Q: What chemical problem does this site pose for a binder?

A: The target, a phosphopantetheine-binding protein from the Terrabacteria group, offers a mostly helical surface where alanines and leucines lie among charged side chains. The binder, a nanobody, has to cover the nonpolar patches without burying a charge unpaired. All structures and binding effects here are predicted from computer models, not measured.

Q: These are the sequences, each numbered sequentially rather than by an antibody scheme.

Target: MNIPANTDAVRAYERLLVGLARAAGRQEQDRVLIETPLRDLGFESVSLVALYGAVERALGMEWSETVPQEALRSIAAMAVYLAETEGMPS

Starting nanobody: QVQLQESGGGLVQPGGSLRLSCAASGSISSMNFLGWYRQDPGKGRELVALINSGDNTIYAGSVKGRFTISRDNAKNTVYLEMSSLKPEDTAVYYCNALRFPGFGSAEEFWGQGTQVTVSS

Structure prediction before any mutation:
């Protein structure tokens, strides 16, 4: 099921992920945090793993081994992915 | 419609402690996330603490080890225990609840905020 990029769920996940990025010390405006690739915000290999782990802990989930790399590139992409996958029955 | 109301804010000296409470008018057990945010004048709200339906917690780095989020589903209440308070913790603190019913929907509720002022 494809969920449009601007649904209520996508926007809510974006806000949650902005919160997690700010918790890790990123202070950019929300639009910059959402749209900018994580590497360009100063997330490096260790801090990327820490951010992905924070998401897993917050949502009570594990990232799939098959998750597309594009989905992990930015908060905007992650929000779409989470909105699409967290609404699926287990 | 769930309504959230914060209480427990106030003036406290550096190093002091406060307990914030957030009373919900409906069940919090169905919420995917419950959290506390804070806001300085002229800035956006920043995440302070988050708790999910499975009691996993996340804290902002600046409060880790000093603040504890918890909930009591029977009382429909979320708590923030704050200790070792610093002047930089001064802010309006907001309670937040978030539920994802599915199919692109989200239900989000905010309280009106409670002022915490840490000053000598």
């Amino acid at each position: 099921m494809n969920i449009p990029a601007n649904t209520d769920a996508v926007r809510a996940y974006e806000r949650l992920l902005v919160g997690l990025a700010r918790a890790a010390g990123r202070q950019e405006q929300d639009r910059v945090l959402i749209e900018t690739p994580l590497r360009d915000l100063g997330f490096e290999s260790v801090s990327l793993v820490a951010l992905y782990g924070a998401v897993e802990r917050a949502l009570g989930m594990e990232w799939s081994e098959t998750v597309p790399q594009e989905a992990l590139r930015s908060i905007a992409a992650m929000a779409v992915y989470l909105a699409e996958t967290e609404g699926m029955p287990s | 419609q769930v309504q959230l109301q914060e209480s427990g804010g106030g003036l406290v000296q550096p190093g002091g402690s406060l307990r914030l409470s957030c009373a919900a008018s409906g069940s919090i057990s169905s919420m995917n996330f419950l959290g506390w945010y804070r806001q300085d004048p002229g800035k956006g709200r920043e995440l302070v603490a988050l708790i999910n339906s499975g009691d996993n917690t996340i804290y902002a780095g600046s409060v880790k080890g000093r603040f504890t989020i918890s909930r009591d589903n029977a009382k429909n209440t979320v708590y923030l225990e704050m200790s070792s308070l610093k002047p930089e913790d001064t802010a309006v603190y907001y309670c937040n609840a978030l539920r994802f019913p599915g199919f692109g929907s989200a239900e989000e509720f905010w309280g009106q905020g409670t002022q915490v002022t840490v000053s000598s």

The starting nanobody is the first working design. What happens with F100R and F103Y, both in CDR3?

A: The pair is expected to hurt badly. In the working design, Phe100 lies against the target's Ala9, Ala12 and Tyr13, and Phe103 against Met1. The variant has no reliable pose. A charge on that nonpolar patch may be costly, but the two substitutions cannot be separated.

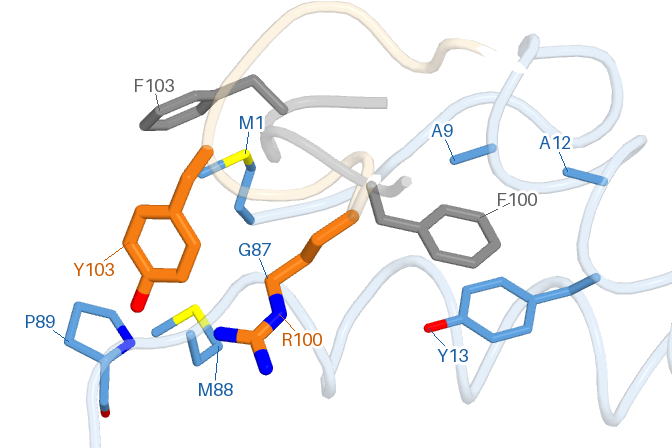
F100R and F103Y laid onto the earlier pose near target Met1, Ala9, Ala12 and Tyr13, with old side chains gray, new ones orange and target residues blue. The close-ups each come from a single predicted structure, whose polar contacts are dashed; the text follows the consensus of the predictions, so the two can differ.

Q: What about A106Y, further along CDR3?

A: This is expected to hurt severely. Ala106 sits against the target's Asp8, and with tyrosine no dependable pose emerges. The ring probably needs more room than the position allows.

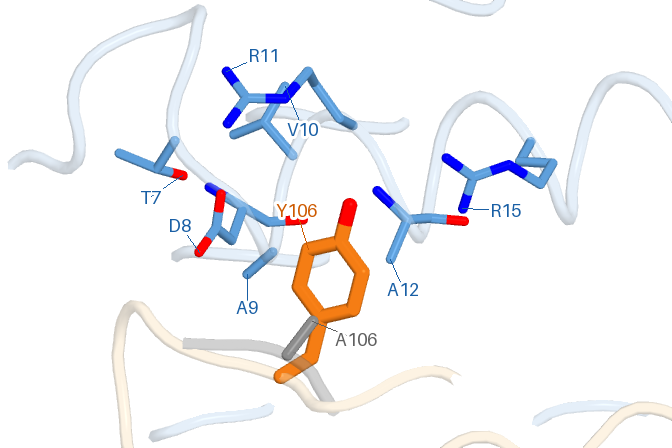
A106Y laid onto the earlier pose near target Asp8, Ala9 and Ala12.

Q: And N52D in CDR2, with F100L and S105R in CDR3?

A: Together they are expected to hurt a great deal. Asn52 hydrogen-bonds to the backbone of the target's Arg57 and Ala58, Phe100 covers its patch, and Ser105 grazes Asp8 and Ala9. Aspartate lacks asparagine's hydrogen-bond donor, which could matter, but the variant's placement is too uncertain to tell.

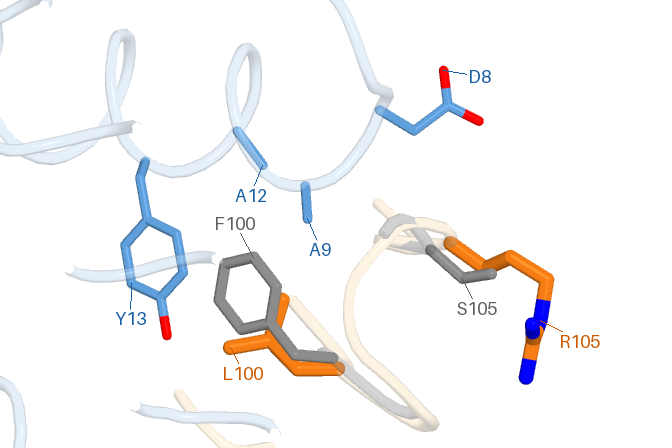
F100L and S105R laid onto the earlier pose near target Asp8, Ala9, Ala12 and Tyr13.

Q: How does F33V in CDR1 fare?

A: It is expected to help, and becomes the working design. Phe33 rests on the target's Leu16, Ala58 and Leu59, whereas valine only brushes the last two. Elsewhere, the binder's Leu47 gains contact with Leu20, Ala106 with Ala9, and Trp110 with Arg15. Asn52 loses its bond to Ala58, Leu98 leaves Ala12, and Phe100 leaves Ala9. Removing the ring may let the nanobody settle more comfortably.

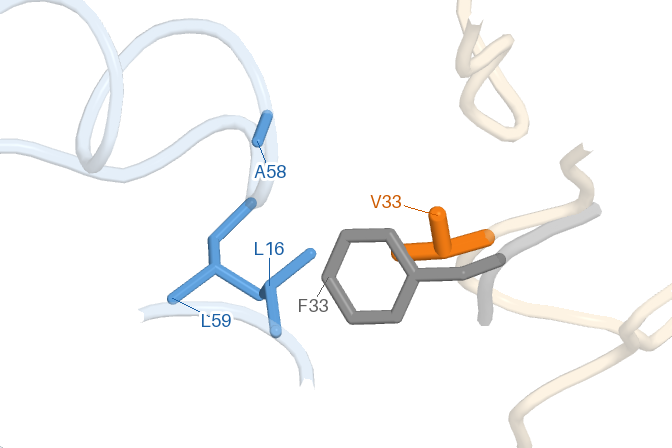
F33V beside target Leu16, Ala58 and Leu59.

Q: With Val33 in place, what does T57Y do in CDR2?

A: It is expected to hurt. The binder's Thr57 makes a backbone hydrogen bond with the target's Arg57. Tyrosine hardly reaches that residue, and the neighboring Ile58 loses contact with it too, suggesting that the larger side chain disturbs this stretch of CDR2.

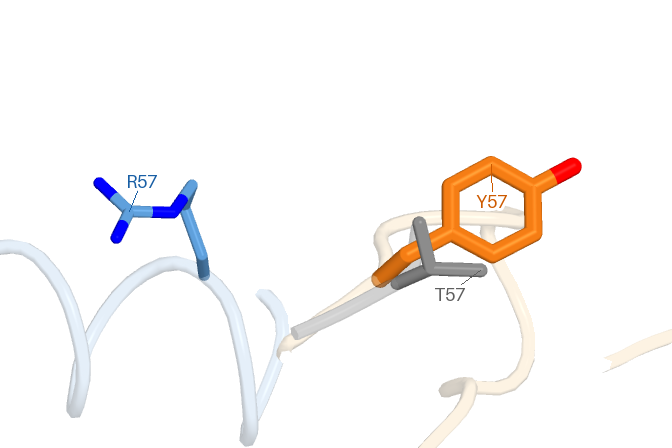
T57Y beside target Arg57.

Q: What about E108W in CDR3?

A: That substitution is expected to hurt heavily. Glu108 lies along the target's Arg15 and forms a salt bridge with it. Tryptophan cannot supply the negative charge, a plausible reason why the variant finds no convincing pose.

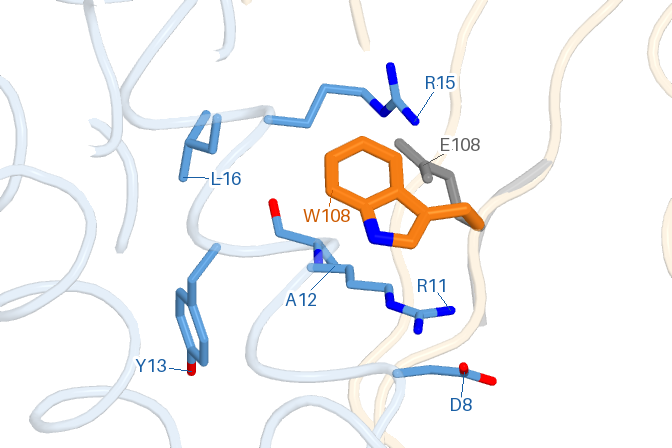
E108W laid onto the earlier pose near target Arg11, Ala12 and Arg15.

Q: Suppose CDR3 takes G102L, G104L and S105R together?

A: The combination is expected to hurt greatly. Arg105 gains a salt bridge to the target's Asp8, where serine only skimmed Ala9. Leu102 grazes Gly87 as glycine did, but Leu104 loses glycine's light contacts with Ala9 and Gly87. In the framework, the binder's Gly61 loses its backbone bond to Ala23. The new charge pair apparently cannot make up for a poorer overall fit.

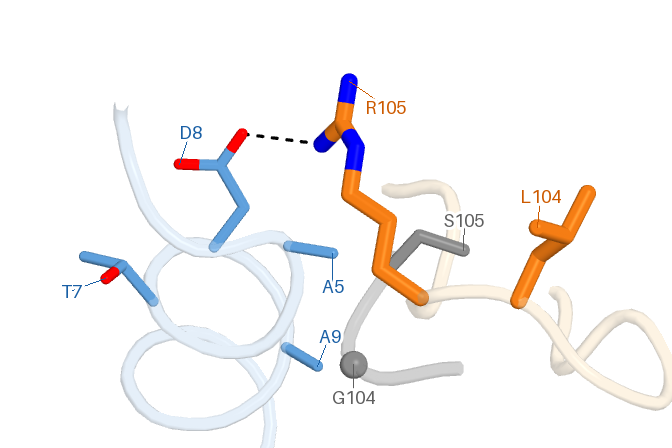
S105R and G104L near target Thr7, Asp8 and Ala9.

Q: And N52Y in CDR2 with A106S in CDR3?

A: These are expected to hurt sharply. In the working design, Asn52 bonds to the backbone of the target's Arg57, and Ala106 touches Ala9. The variant has no trustworthy pose. Either the bulky ring or the added hydroxyl could be responsible.

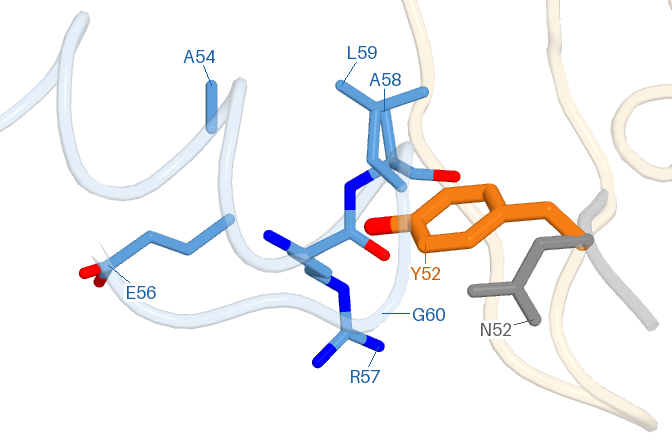
N52Y laid onto the earlier pose near target Arg57, Ala58 and Leu59.

Q: What follows from I58L in CDR2, plus G102D and S105N in CDR3?

A: This set is expected to hurt badly. Ile58 nestles among the target's Leu20, Ala54, Arg57 and Ala58, while Gly102 and Ser105 make only glancing contacts. Leucine branches differently and might fit less well, but the variant's pose is too uncertain to assign a cause.

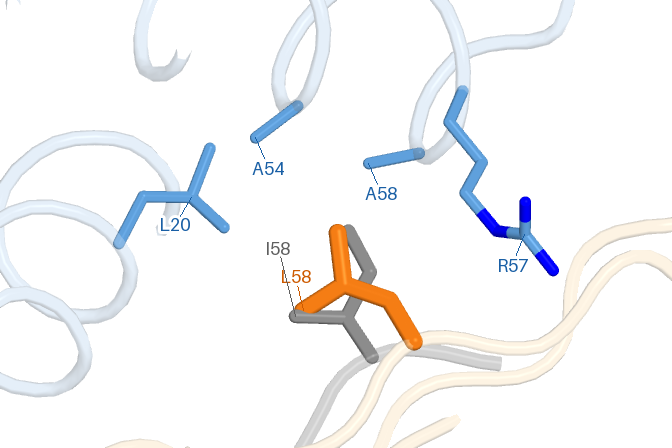
I58L among target Leu20, Ala54, Arg57 and Ala58.

Q: How about F103A alone in CDR3?

A: It is expected to make little difference, so the working design stays. Phe103 now touches the target's Pro89 and shares a backbone hydrogen bond with Gly87. Alanine touches Ile3 instead, and the binder's Gly104 gains a backbone bond to Ala83. The loop seems able to trade one set of contacts for another.

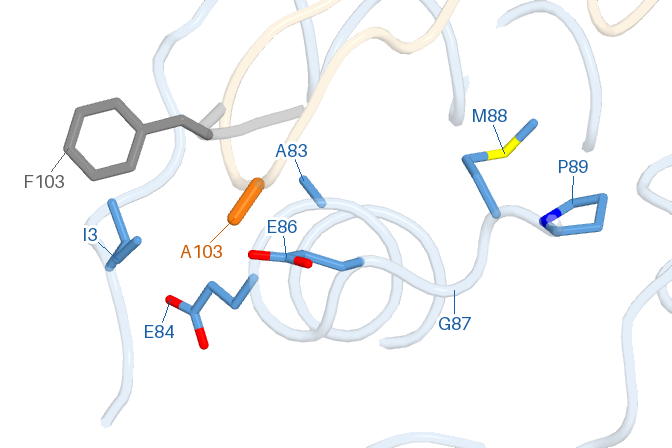
F103A near target Ile3, Ala83, Gly87 and Pro89.

Q: What do N56S and I58V do in CDR2?

A: They are expected to help, and both join the working design. Ser56 still lies against the target's Arg57, and Val58 keeps all of isoleucine's partners. The binder's Gly104 gains a backbone bond to Ala9, while Trp110 leaves Arg15. Smaller side chains may allow a closer fit, though neither can be credited alone.

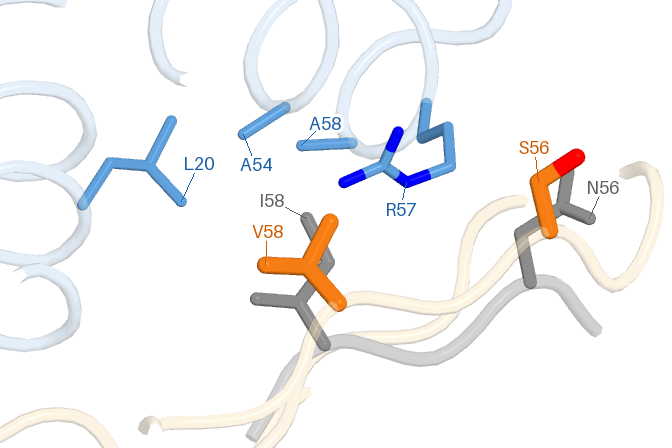
I58V and N56S beside target Leu20, Ala54, Arg57 and Ala58.

Q: From there, what about G104I in CDR3?

A: On its own it is expected to hurt severely. The backbone of Gly104 hydrogen-bonds to the backbones of the target's Asp8 and Ala9. Ile104 makes a backbone bond with Asn6 instead. In this loop sequence, the branched side chain seems to displace that pairing.

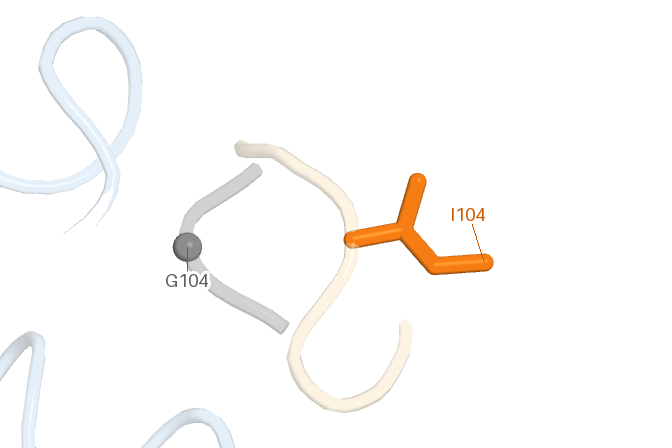
G104I with the old binder laid onto the new pose, where no target residue is close enough to be drawn.

Q: And F100L by itself in CDR3?

A: It is expected to hurt a great deal. In this working design Phe100 spans the target's Ala9, Ala12 and Tyr13, but leucine reaches only Tyr13. The binder's Val58 also loses Ala54, and Gly104 its bond to Ala9, although Glu108 gains packing against Arg15. Being nonpolar is apparently not enough here, and the ring's breadth probably matters.

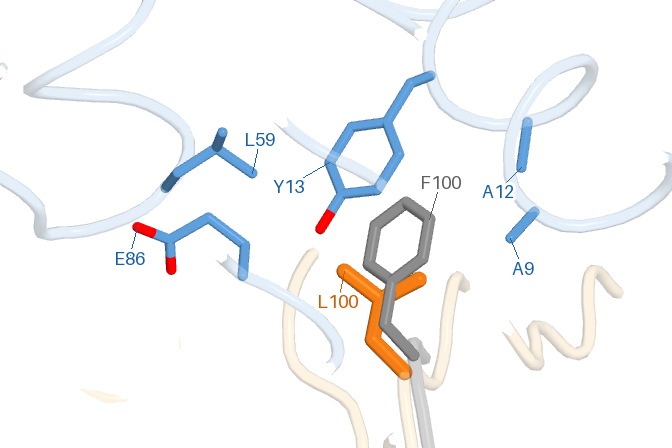
F100L near target Ala9, Ala12 and Tyr13.

Q: What happens with V58Y in CDR2, alongside G102R and G104I in CDR3?

A: The three are expected to hurt greatly, and no reliable pose results. Tyrosine may overfill Val58's niche by the target's Leu20 and Ala54. Gly102 has no lasting contact to lose, but Gly104 pairs with Asp8 and Ala9, and G104I alone is already unfavorable in this design.

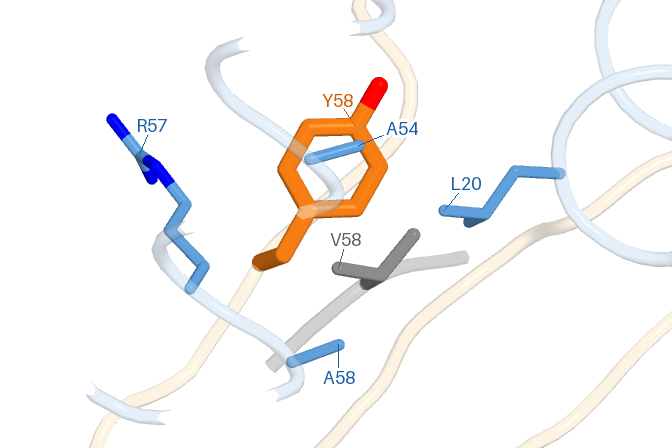
V58Y among target Leu20, Ala54, Arg57 and Ala58.

Q: How do G102S, S105K and A106W fare in CDR3?

A: They are expected to hurt heavily. Gly102 has no stable partner, Ser105 skims the target's Asp8 and Ala9, and Ala106 rests on Asp8. The variant cannot be placed with confidence. Crowding by tryptophan would agree with A106Y, though it is not isolated here.

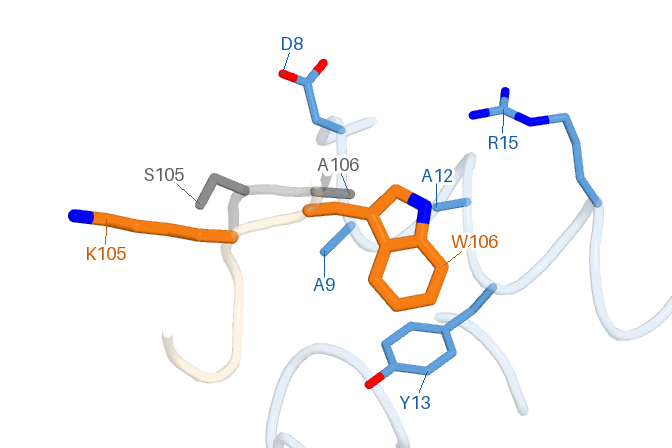
A106W and S105K laid onto the earlier pose near target Asp8, Ala9 and Ala12.

Q: What about L50F and N52H in CDR2, with F100R in CDR3?

A: This variant is expected to hurt. Phe50 adds the target's Leu20 to leucine's contact with Leu16. His52 leans on Arg57 and Ala58 but lacks asparagine's hydrogen bond. Arg100 bonds to Tyr13 and touches Leu59, leaving Ala9 and Ala12.

The pose shifts. The binder's Asn32 and Ser53 gain bonds to the target backbone and Val33 presses on Ala58, while Leu47 loses Leu20, Ser56 loses Arg57, and Val58 loses Ala54. The new contacts seem not to repay the lost packing.

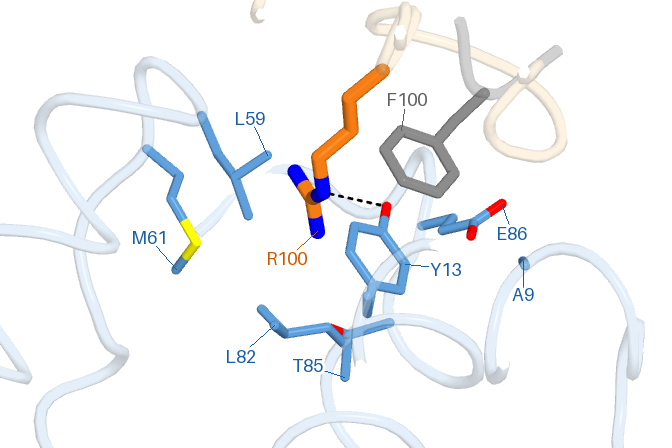
F100R near target Ala9, Tyr13 and Leu59.

Q: And P101L, F103T and G104I together in CDR3?

A: The trio is expected to help, and enters the working design. Neither proline nor leucine at 101 holds a steady contact. Thr103 settles against the target's Glu84, Gly87 and Met88, where Phe103 has no lasting partner in the preceding design. Ile104 keeps the backbone bonds to Asp8 and Ala9 and adds contact with Thr7. Since G104I alone loses those bonds, the neighboring substitutions probably reshape the loop to accommodate it.

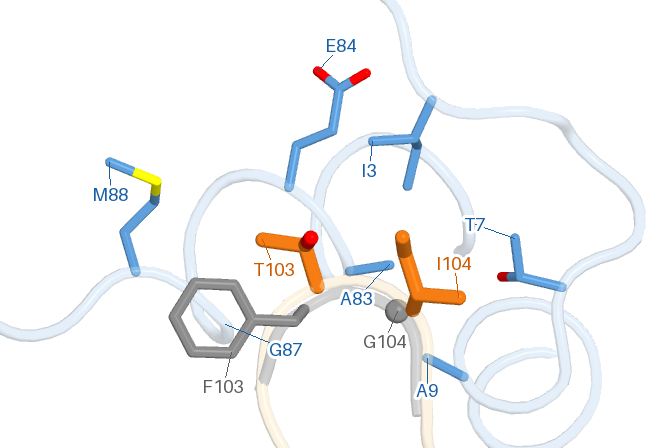
F103T and G104I near target Thr7, Ala9, Glu84, Gly87 and Met88.

Q: What does G102N do in that loop?

A: It is expected to leave binding about the same, and is not kept. Glycine brushes the target's Ala9, Ala83 and Gly87, and asparagine brushes Ala9 and Gly87. The amide seems to find no useful partner.

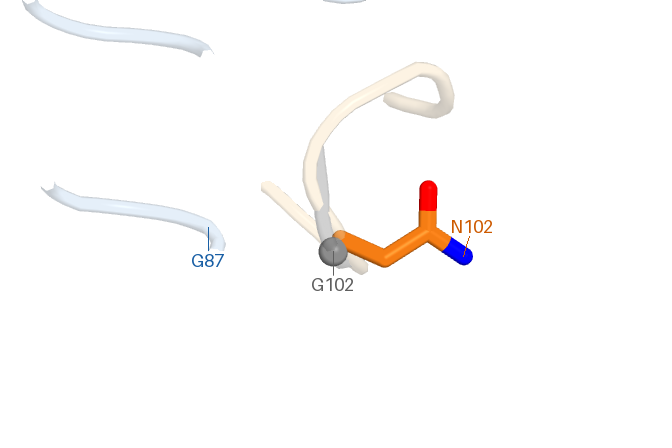
G102N near target Gly87.

Q: Which design comes out best overall?

A: The one carrying F33V, N56S, I58V, P101L, F103T and G104I. It is predicted to bind far better than the starting nanobody, with a confidently modelled interface.

Its sequence is: QVQLQESGGGLVQPGGSLRLSCAASGSISSMNVLGWYRQDPGKGRELVALINSGDSTVYAGSVKGRFTISRDNAKNTVYLEMSSLKPEDTAVYYCNALRFLGTISAEEFWGQGTQVTVSS

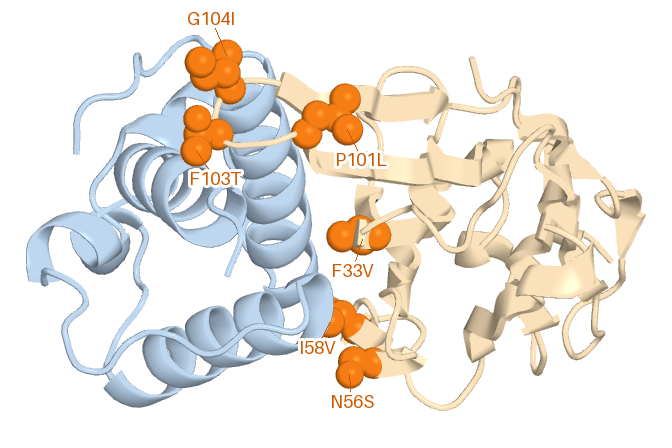
The whole final complex, with the target pale blue, the binder pale orange and side chains that differ from the start as orange spheres.

Q: What does this target want from a binder?

A: The predictions favor compact side chains around the target's Leu20, Ala54, Arg57 and Ala58. The binder's Val58 fits among them, Ser56 touches Arg57, and Asn52 bonds to its backbone, while valine is preferred to phenylalanine at nearby position 33. Leu47, Leu50 and Ala60 extend the nonpolar cover over the target's Leu16, Gly19, Leu20 and Ala23, with Gly61 adding a backbone bond.

In CDR3, they favor phenylalanine at 100 over the target's Ala12 and Tyr13, supported by Leu98, along with a small residue at 106 and a negative charge at 108 facing Arg15. Position 104 should keep its backbone bonds to Asp8 and Ala9, which isoleucine manages here only in company with Leu101 and Thr103.

The predictions argue against large rings at binder positions 57, 106 and 108, against shrinking Phe100 to leucine, and against adding a salt bridge or hydrogen bond at the expense of the existing fit.